Tuning a minibinder against a Streptomyces ANTAR domain protein

The target is an ANTAR domain-containing protein from an unclassified Streptomyces, and the sequence used here may be just one domain of it. The binding site is a mostly helical surface, with a hydrophobic middle and polar residues around it.

Target sequence: MRLDRPEHDTGEPLSTAPHPHGDDSARLRAEVDHLRREVTARSMISMAEGALAVLGQLPIEKAAAVLRDLSAALGLNLHEVAEHVLGLVQGTRTPALVVDELQRALQRA

Starting minibinder, 92 residues long: MKTLKELIKEFEEILIFLENIDPSEKEVNKKVKKFLKNVKSIKDVKHIVSFLSFMLEGFFEKNEDNKPKEFEIKELRKRFYEFYDIVDSYPN

Co-folded model of the target and the binder:
């Protein structure tokens, strides 16, 4: 026996989705936002690894190790250190502590 | 499907195109070109393409109102995203 029930709209951007049910709409928007944040975080980590590989002329796996070392040394998650690395490449303000630790990590690589 | 050597060649052509539009990108492009000489896998290309996409998004934003070079910038954007899609289609 199968029950055929309409599902709520999925895959639409939260701000533009017409949803007939208030609680279901809020849950779907929260889930879409969560998925978007995860994709963005993984993209930033990949971009930062590429940046470190180019700047340090390192194999990618060593650049990834540098990012992990920076995360551990600063007590920040990988996404947060990736954001700092990319900000440094863009010329935005990066805390001196991050710059100093990055320089030390690149010298050890 | 393209070979690693063909992907590197296309990457270098995009860097040349970018440098012709904006010579101030020459120093960063020099570092990318140097890295590309030592690339041994498509996985490495995917990571460096990710970095290039970050750089080019910044470049496109900086040049949003650069009307004298509008056509060349649009052509660069088209060529880069066609290349990005090809590289993204590879496993890993």
């Amino acid at each position: 026996m199968r029950l055929d029930r309409p599902e709520h709209d999925t895959g639409e951007p939260l701000s533009t989705a017409p949803h007939p049910h208030g609680d279901d709409s809020a849950r779907l928007r929260a889930e879409v936002d969560h998925l978007r944040r995860e994709v963005t975080a993984r993209s930033m980590i990949s971009m930062a690894e590429g940046a470190l590989a180019v700047l340090g002329q390192l194999p990618i796996e060593k650049a990834a190790a540098v990012l992990r070392d920076l995360s551990a040394a600063l007590g920040l998650n990988l996404h947060e250190v990736a954001e700092h690395v990319l900000g440094l490449v863009q010329g935005t303000r990066t805390p001196a502590l991050v710059v100093d630790e990055l320089q030390r990590a690149l010298q050890r690589a | 499907m393209k070979t690693l050597k063909e992907l590197i060649k296309e990457f270098e052509e995009i860097l040349i195109f970018l440098e012709n539009i904006d010579p101030s990108e020459k120093e960063v492009n020099k570092k990318v070109k140097k890295f590309l000489k030592n690339v041994k896998s498509i996985k490495d290309v995917k990571h460096i393409v990710s970095f290039l996409s970050f750089m080019l998004e910044g470049f496109f934003e900086k040049n949003e109102d650069n009307k004298p070079k509008e056509f060349e910038i649009k052509e660069l954007r088209k060529r880069f995203y066609e290349f990005y899609d090809i590289v993204d289609s590879y496993p890993n």

On the target, small G50, A51 and A53 lie among the larger hydrophobic side chains of M47, V54, L55, I60, L86 and V89, while S46, E49, E61, Q90 and the loop residue Q57 supply polar groups. The binder meets them with K31, V32, K34 and F35 on helix 2, and D44, H47, I48, S50, F51 and F54 on helix 3.

Every structure and change in binding described here is computed, not measured. Each variant is made from the reference, meaning the best design so far, and compared with it.

Does F51A improve the fit to the target? No, predicted binding is about the same. In the starting design, the binder's F51 reaches from helix 3 to target G50, A51, V54 and V89. With the ring gone, the binder docks differently and the alanine touches target R36. A tie between different poses says little about the ring's value, and F51 stays.

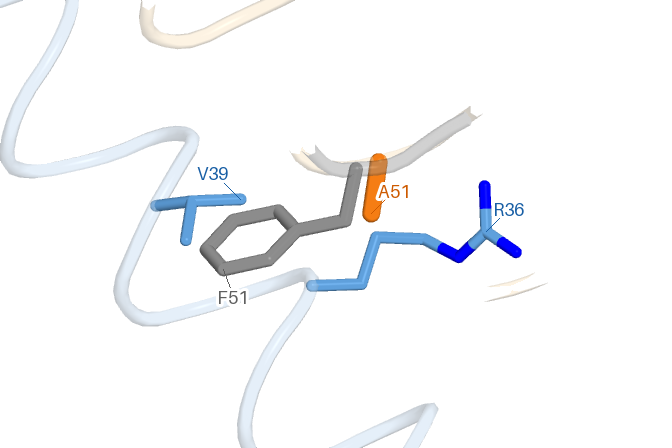
F51A near target R36 and V39, with the old binder overlaid on the variant's pose, the old side chain in gray, the new one in orange and target residues in blue. These views use one predicted model apiece and draw its polar contacts as dashes; the text follows the consensus of the predictions, so the two can differ.

Is I48S likely to improve, impair or maintain binding? The prediction is that it impairs it. This helix 3 isoleucine covers target G50 and V54, and with serine the binder has no reliable placement. Glycine leaves room for a partner's side chain, which a small, polar serine probably cannot fill.

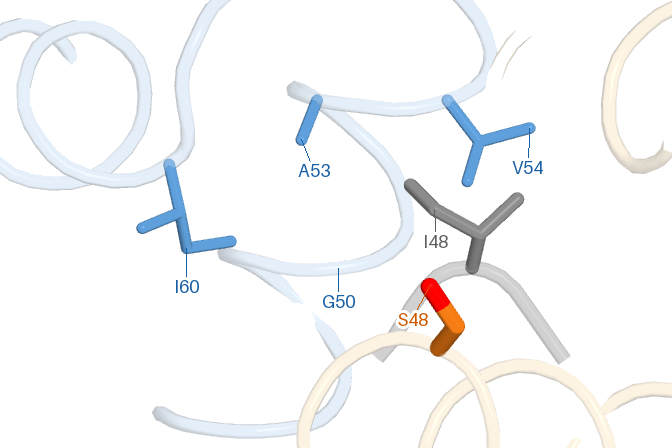
I48S with target G50, A53, V54 and I60.

Is the I48Q variant worse at binding than the reference? Yes, it is predicted to be worse, and again its position on the target is uncertain. Glutamine restores bulk but ends in a polar amide, suggesting that the patch at target G50 and V54 needs hydrophobic character as well as size.

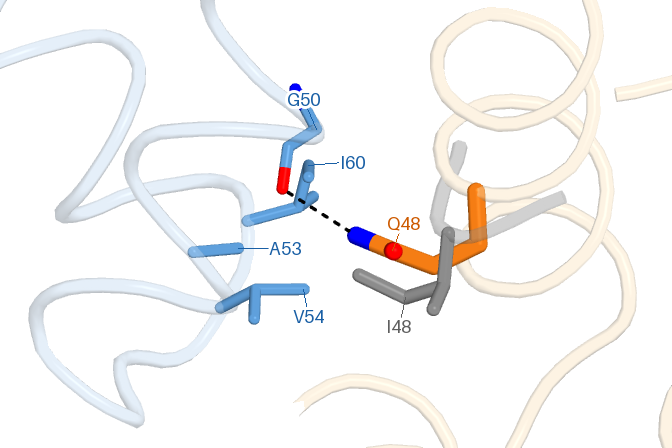
I48Q with target G50, A53, V54 and I60.

Does H47P weaken or strengthen the binder's grip? It strengthens the predicted grip by a large margin. The helix 3 histidine hydrogen bonds to target E49 and rests against both E49 and I60. Proline keeps only the I60 contact, the pose shifts, and binder F51 leaves target V89. Proline usually disrupts helices, but can be tolerated near their beginnings, and its compact, nonpolar ring may let this one settle better. H47P becomes the reference.

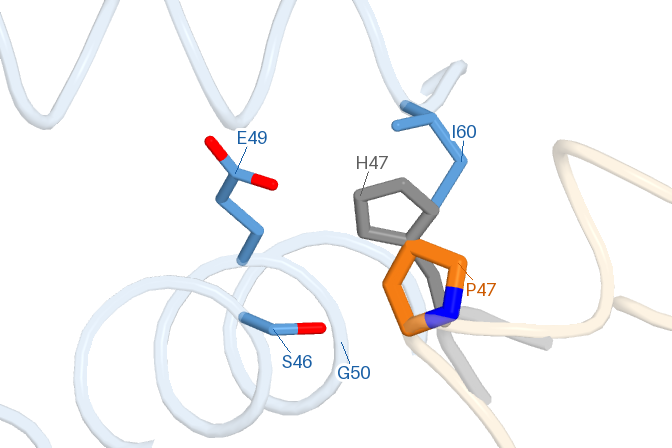
H47P with target S46, E49, G50 and I60.

Does K34V improve binding to the target? No, the computed effect is roughly neutral. The lysine on helix 2 lies against target Q57, which the shorter valine only grazes. That contact appears to contribute little, and the reference keeps K34.

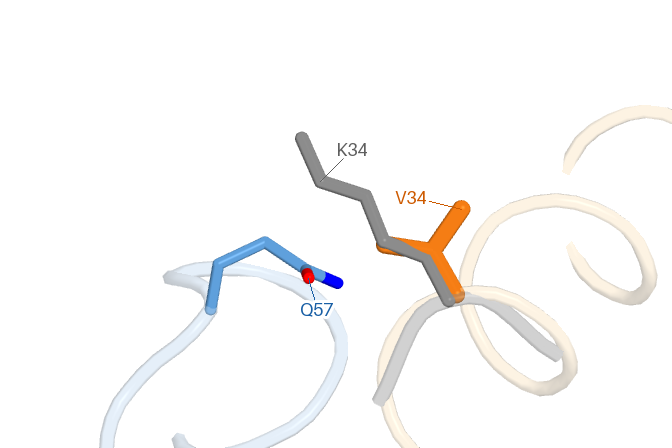
K34V beside target Q57.

Is the F35I variant worth pursuing for binding? No, it is predicted to bind far worse. The phenylalanine on helix 2 covers target A53, V54 and I60, whereas the isoleucine meets target L28, E31 and V32 in a different binding arrangement. Both side chains are hydrophobic, so shape may be the problem: isoleucine branches right beside the backbone.

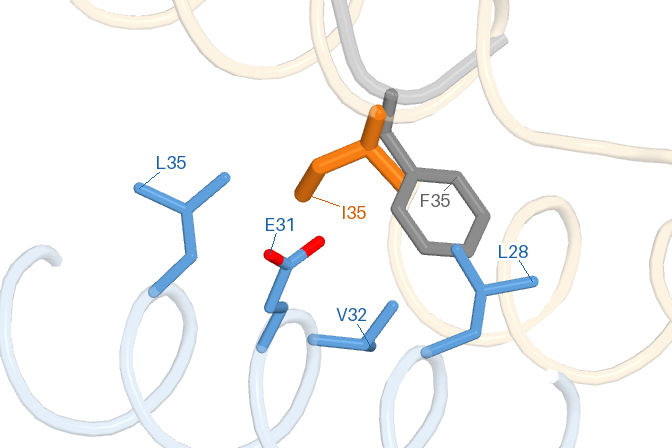
F35I near target L28, E31, V32 and L35, with the old binder overlaid on the variant's pose.

Does S50T make the interface more complementary? No, modelled binding becomes much worse. The serine on helix 3 touches target S46 and M47 and hydrogen bonds to S46. Threonine still touches both but loses the bond. Either that loss or an awkward fit of the added methyl branch could be responsible, and this variant alone cannot separate them.

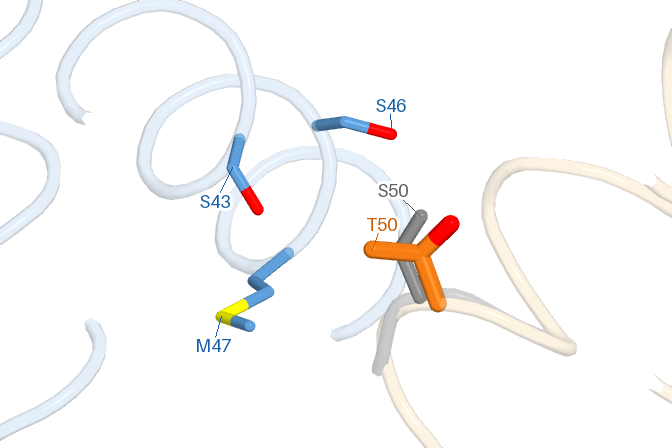
S50T with target S43, S46 and M47.

What is V28L/V45L likely to do to binding? It is predicted to improve it. Neither binder position, 28 on helix 2 or 45 on helix 3, makes lasting contact with the target before or after. Yet binder P47 now reaches target E49, I48 reaches target I60, and F51 reaches target L55, while binder D44 is no longer close to the like charge of target E61. The leucines may adjust how the binder's helices sit together, though neither can be credited alone. Both join H47P in the reference.

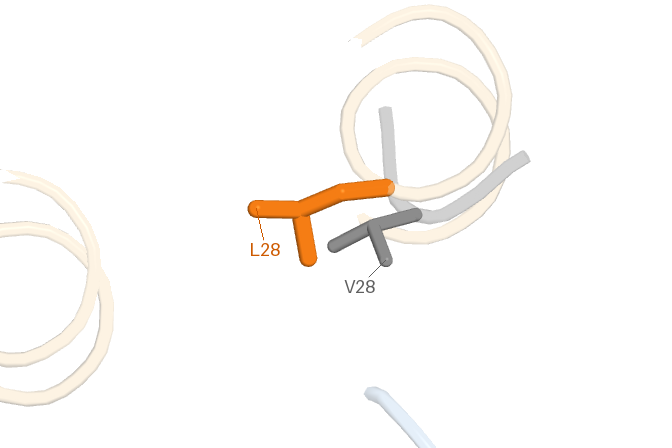
V28L, with no target residue near enough to be drawn.

Does the K31H variant bind worse than the reference? No, the predictions are comparable. The backbone hydrogen bond from this helix 2 position to target Q57 survives, and histidine adds a contact with target L55. The extra contact brings no evident benefit, so K31 stays.

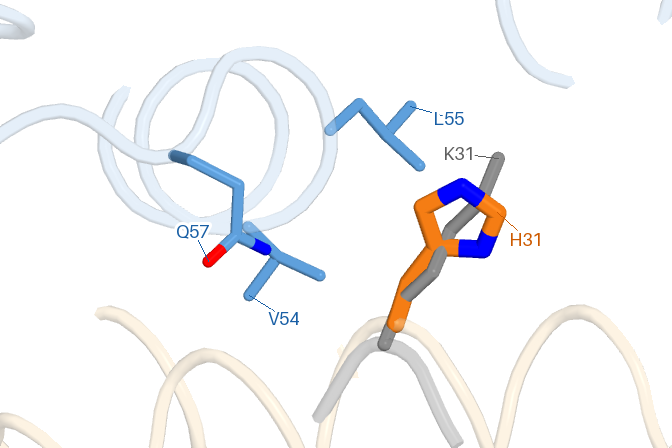
K31H with target V54, L55 and Q57.

Does F51V loosen or tighten the hold on the target? It loosens the predicted hold greatly. The ring now spans target G50, A51, V54 and L55, and with valine no convincing bound arrangement emerges. Valine is probably too short to cover that patch. Alanine ties in the starting background, but only by docking differently, so neither smaller residue supports the original pose.

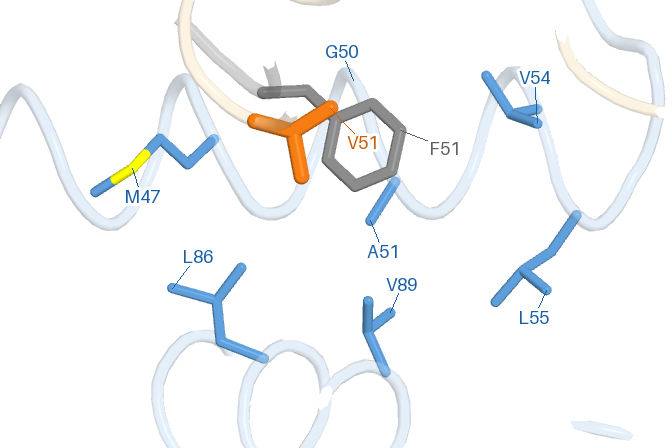
F51V with target M47, G50, A51, V54, L55, L86 and V89.

Does P47S/F54Y improve binding? No, it makes predicted binding far worse. On helix 3, proline's contacts with target E49 and I60 give way to a serine that merely brushes the area, and binder I48 loses target I60. Binder F54 sits against target M47, L86, V89 and Q90; tyrosine gives up V89 and hydrogen bonds to the backbone of L86. Lost hydrophobic packing may outweigh the new bond, but either edit could be to blame.

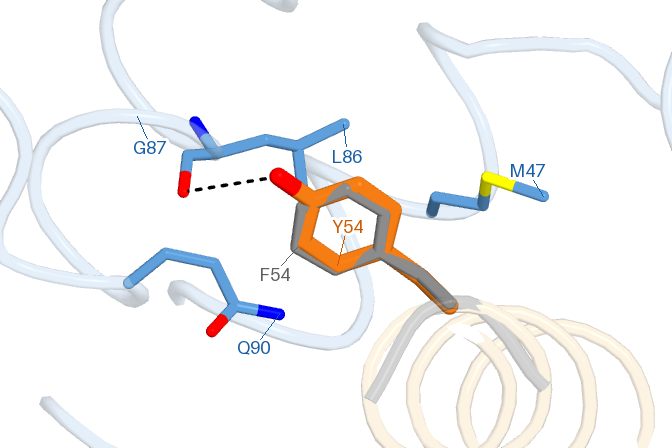
F54Y near target M47, L86, G87 and Q90, with the old binder overlaid on the variant's pose.

Is K34E/P47Q worth taking further? No, it is expected to bind much worse. The glutamate on helix 2 hardly reaches target Q57. The glutamine on helix 3 keeps target I60 and hydrogen bonds to target S46 and E49, but neighboring binder I48 loses target G50 and I60. Since K34V is neutral, suspicion falls on P47Q, although the charge reversal at 34 is not tested alone.

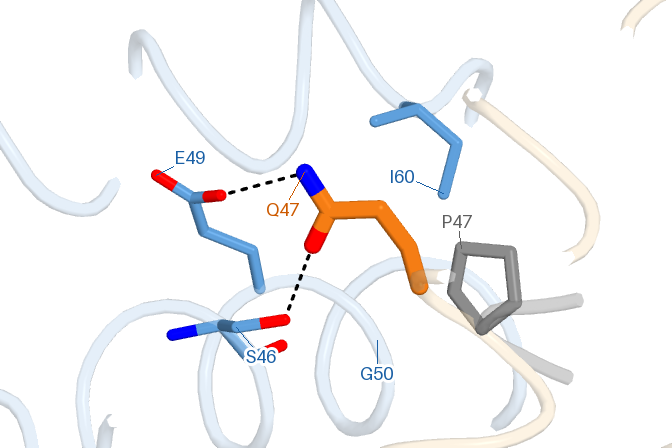
P47Q with target S46, E49, G50 and I60.

Does I48N give a closer match to the target surface? No, computed binding worsens sharply. Isoleucine lies against target G50, V54 and I60, all of which asparagine only skims. Along helix 3, D44 loses target I60, P47 loses target E49, and F51 trades target L55 for V89. As with serine and glutamine, a polar side chain seems unable to anchor this part of the helix.

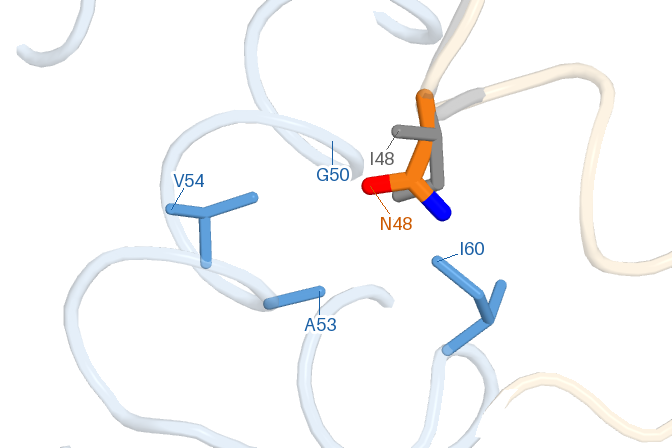
I48N with target G50, A53, V54 and I60.

Would K34Y improve, impair or maintain binding? It is predicted to maintain it. Tyrosine leans on target Q57 as lysine does, while binder K31 loses its backbone hydrogen bond to that residue. This edge of the interface again looks tolerant, and the reference is unchanged.

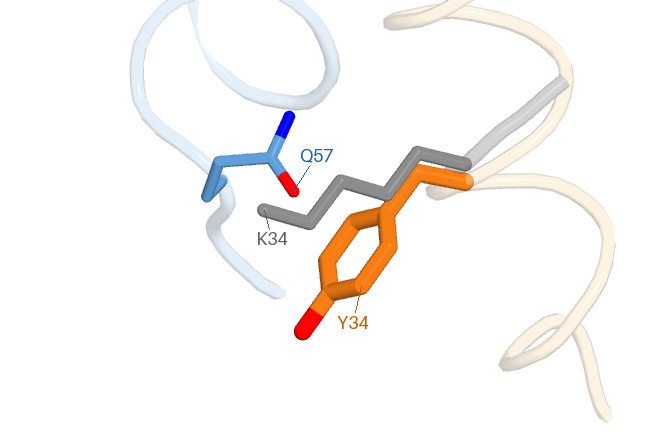
K34Y beside target Q57.

Is the S50K variant a weaker binder than the reference? No, their modelled binding is comparable. Lysine keeps the contacts with target S46 and M47 without the hydrogen bond to S46. That makes the missing bond a poor explanation for S50T and points toward threonine's branched shape, although the reference has changed in between. S50 stays.

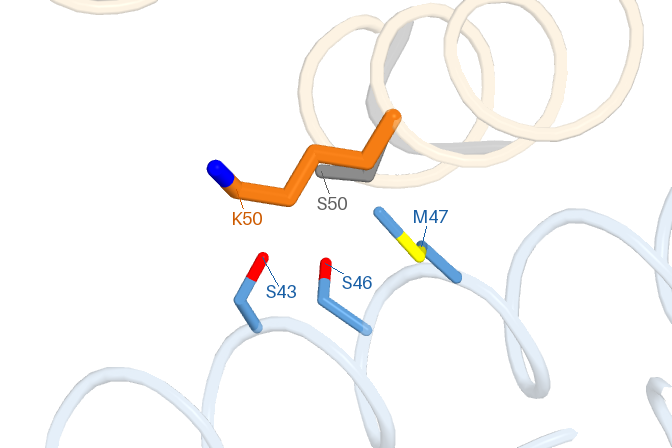
S50K with target S43, S46 and M47.

Does F35A weaken or strengthen the grip? In the prediction, it strengthens it. Alanine keeps target V54 but gives up A53 and I60. Binder I48 also loses target G50, and binder D44 is back near target E61, so the contacts do not explain the gain. One possibility is that a small, helix-friendly alanine fits more easily than a ring, while branched isoleucine fits worst. F35A is carried into the reference.

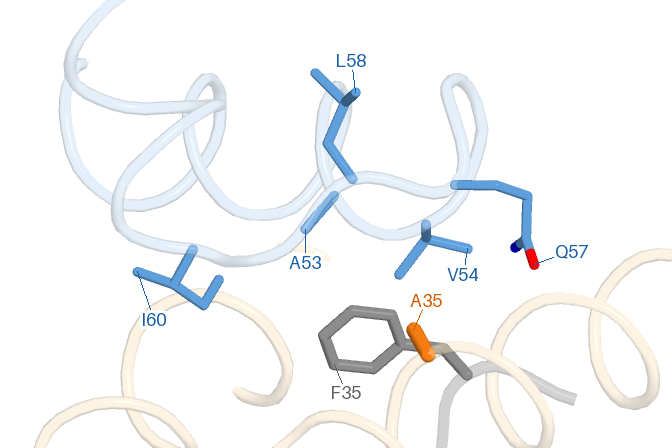
F35A with target A53, V54, Q57, L58 and I60.

Does D44K/P47I improve binding to the target? No, the pair is predicted to be roughly neutral. On helix 3, lysine keeps target I60 and replaces the like-charge pairing with a salt bridge to target E61, while isoleucine touches target E49 and I60 as proline does. On helix 2, however, K31 and K34 lose target Q57, and V32 loses target V54. Gains on one helix may cancel losses on the other, and neither edit is kept.

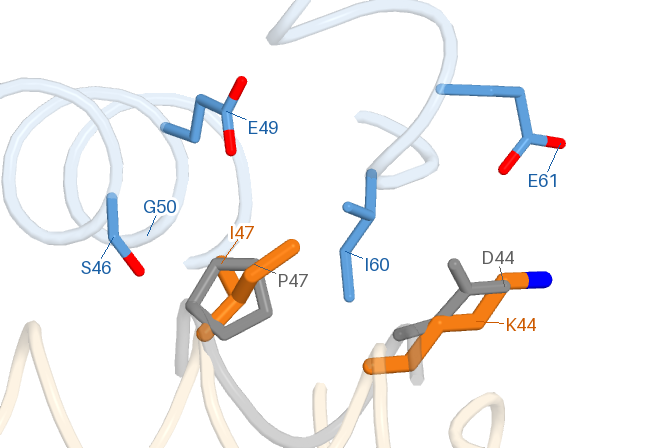
D44K/P47I with target S46, E49, G50, I60 and E61.

The best design overall is V28L/F35A/V45L/H47P. It is predicted to bind far better than the start, with a confidently modelled interface.

Final sequence: MKTLKELIKEFEEILIFLENIDPSEKELNKKVKKALKNVKSIKDLKPIVSFLSFMLEGFFEKNEDNKPKEFEIKELRKRFYEFYDIVDSYPN

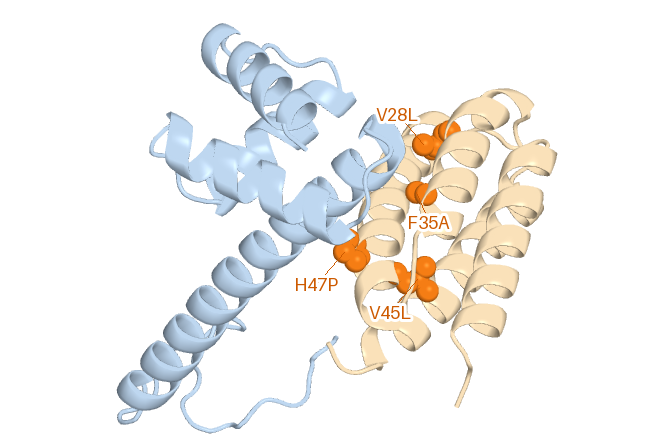
The whole final complex, with the target in pale blue, the binder in pale orange and side chains that differ from the start as orange spheres.

Against this target, the predictions favor a hydrophobic face on binder helix 3. That means isoleucine at 48 against target V54 and I60, and phenylalanine at 51 over target G50, A51, V54 and L55. Binder F54 and M55 extend that face toward target V89, though neither is edited alone. Proline is favored at binder position 47, with isoleucine tolerated alongside D44K. Alanine is preferred at 35, leucines at 28 and 45 help as a pair without steady target contact, and 50 accepts serine or lysine. Binder positions 31 and 34 tolerate the single edits tried.

The predictions disfavor polar residues at binder position 48 and probably at 47, shrinking the ring at 51 if the pose is to be kept, isoleucine at 35 and threonine at 50. No variant that adds a hydrogen bond or salt bridge comes out ahead, so well-fitting nonpolar contact appears to be the first thing to secure.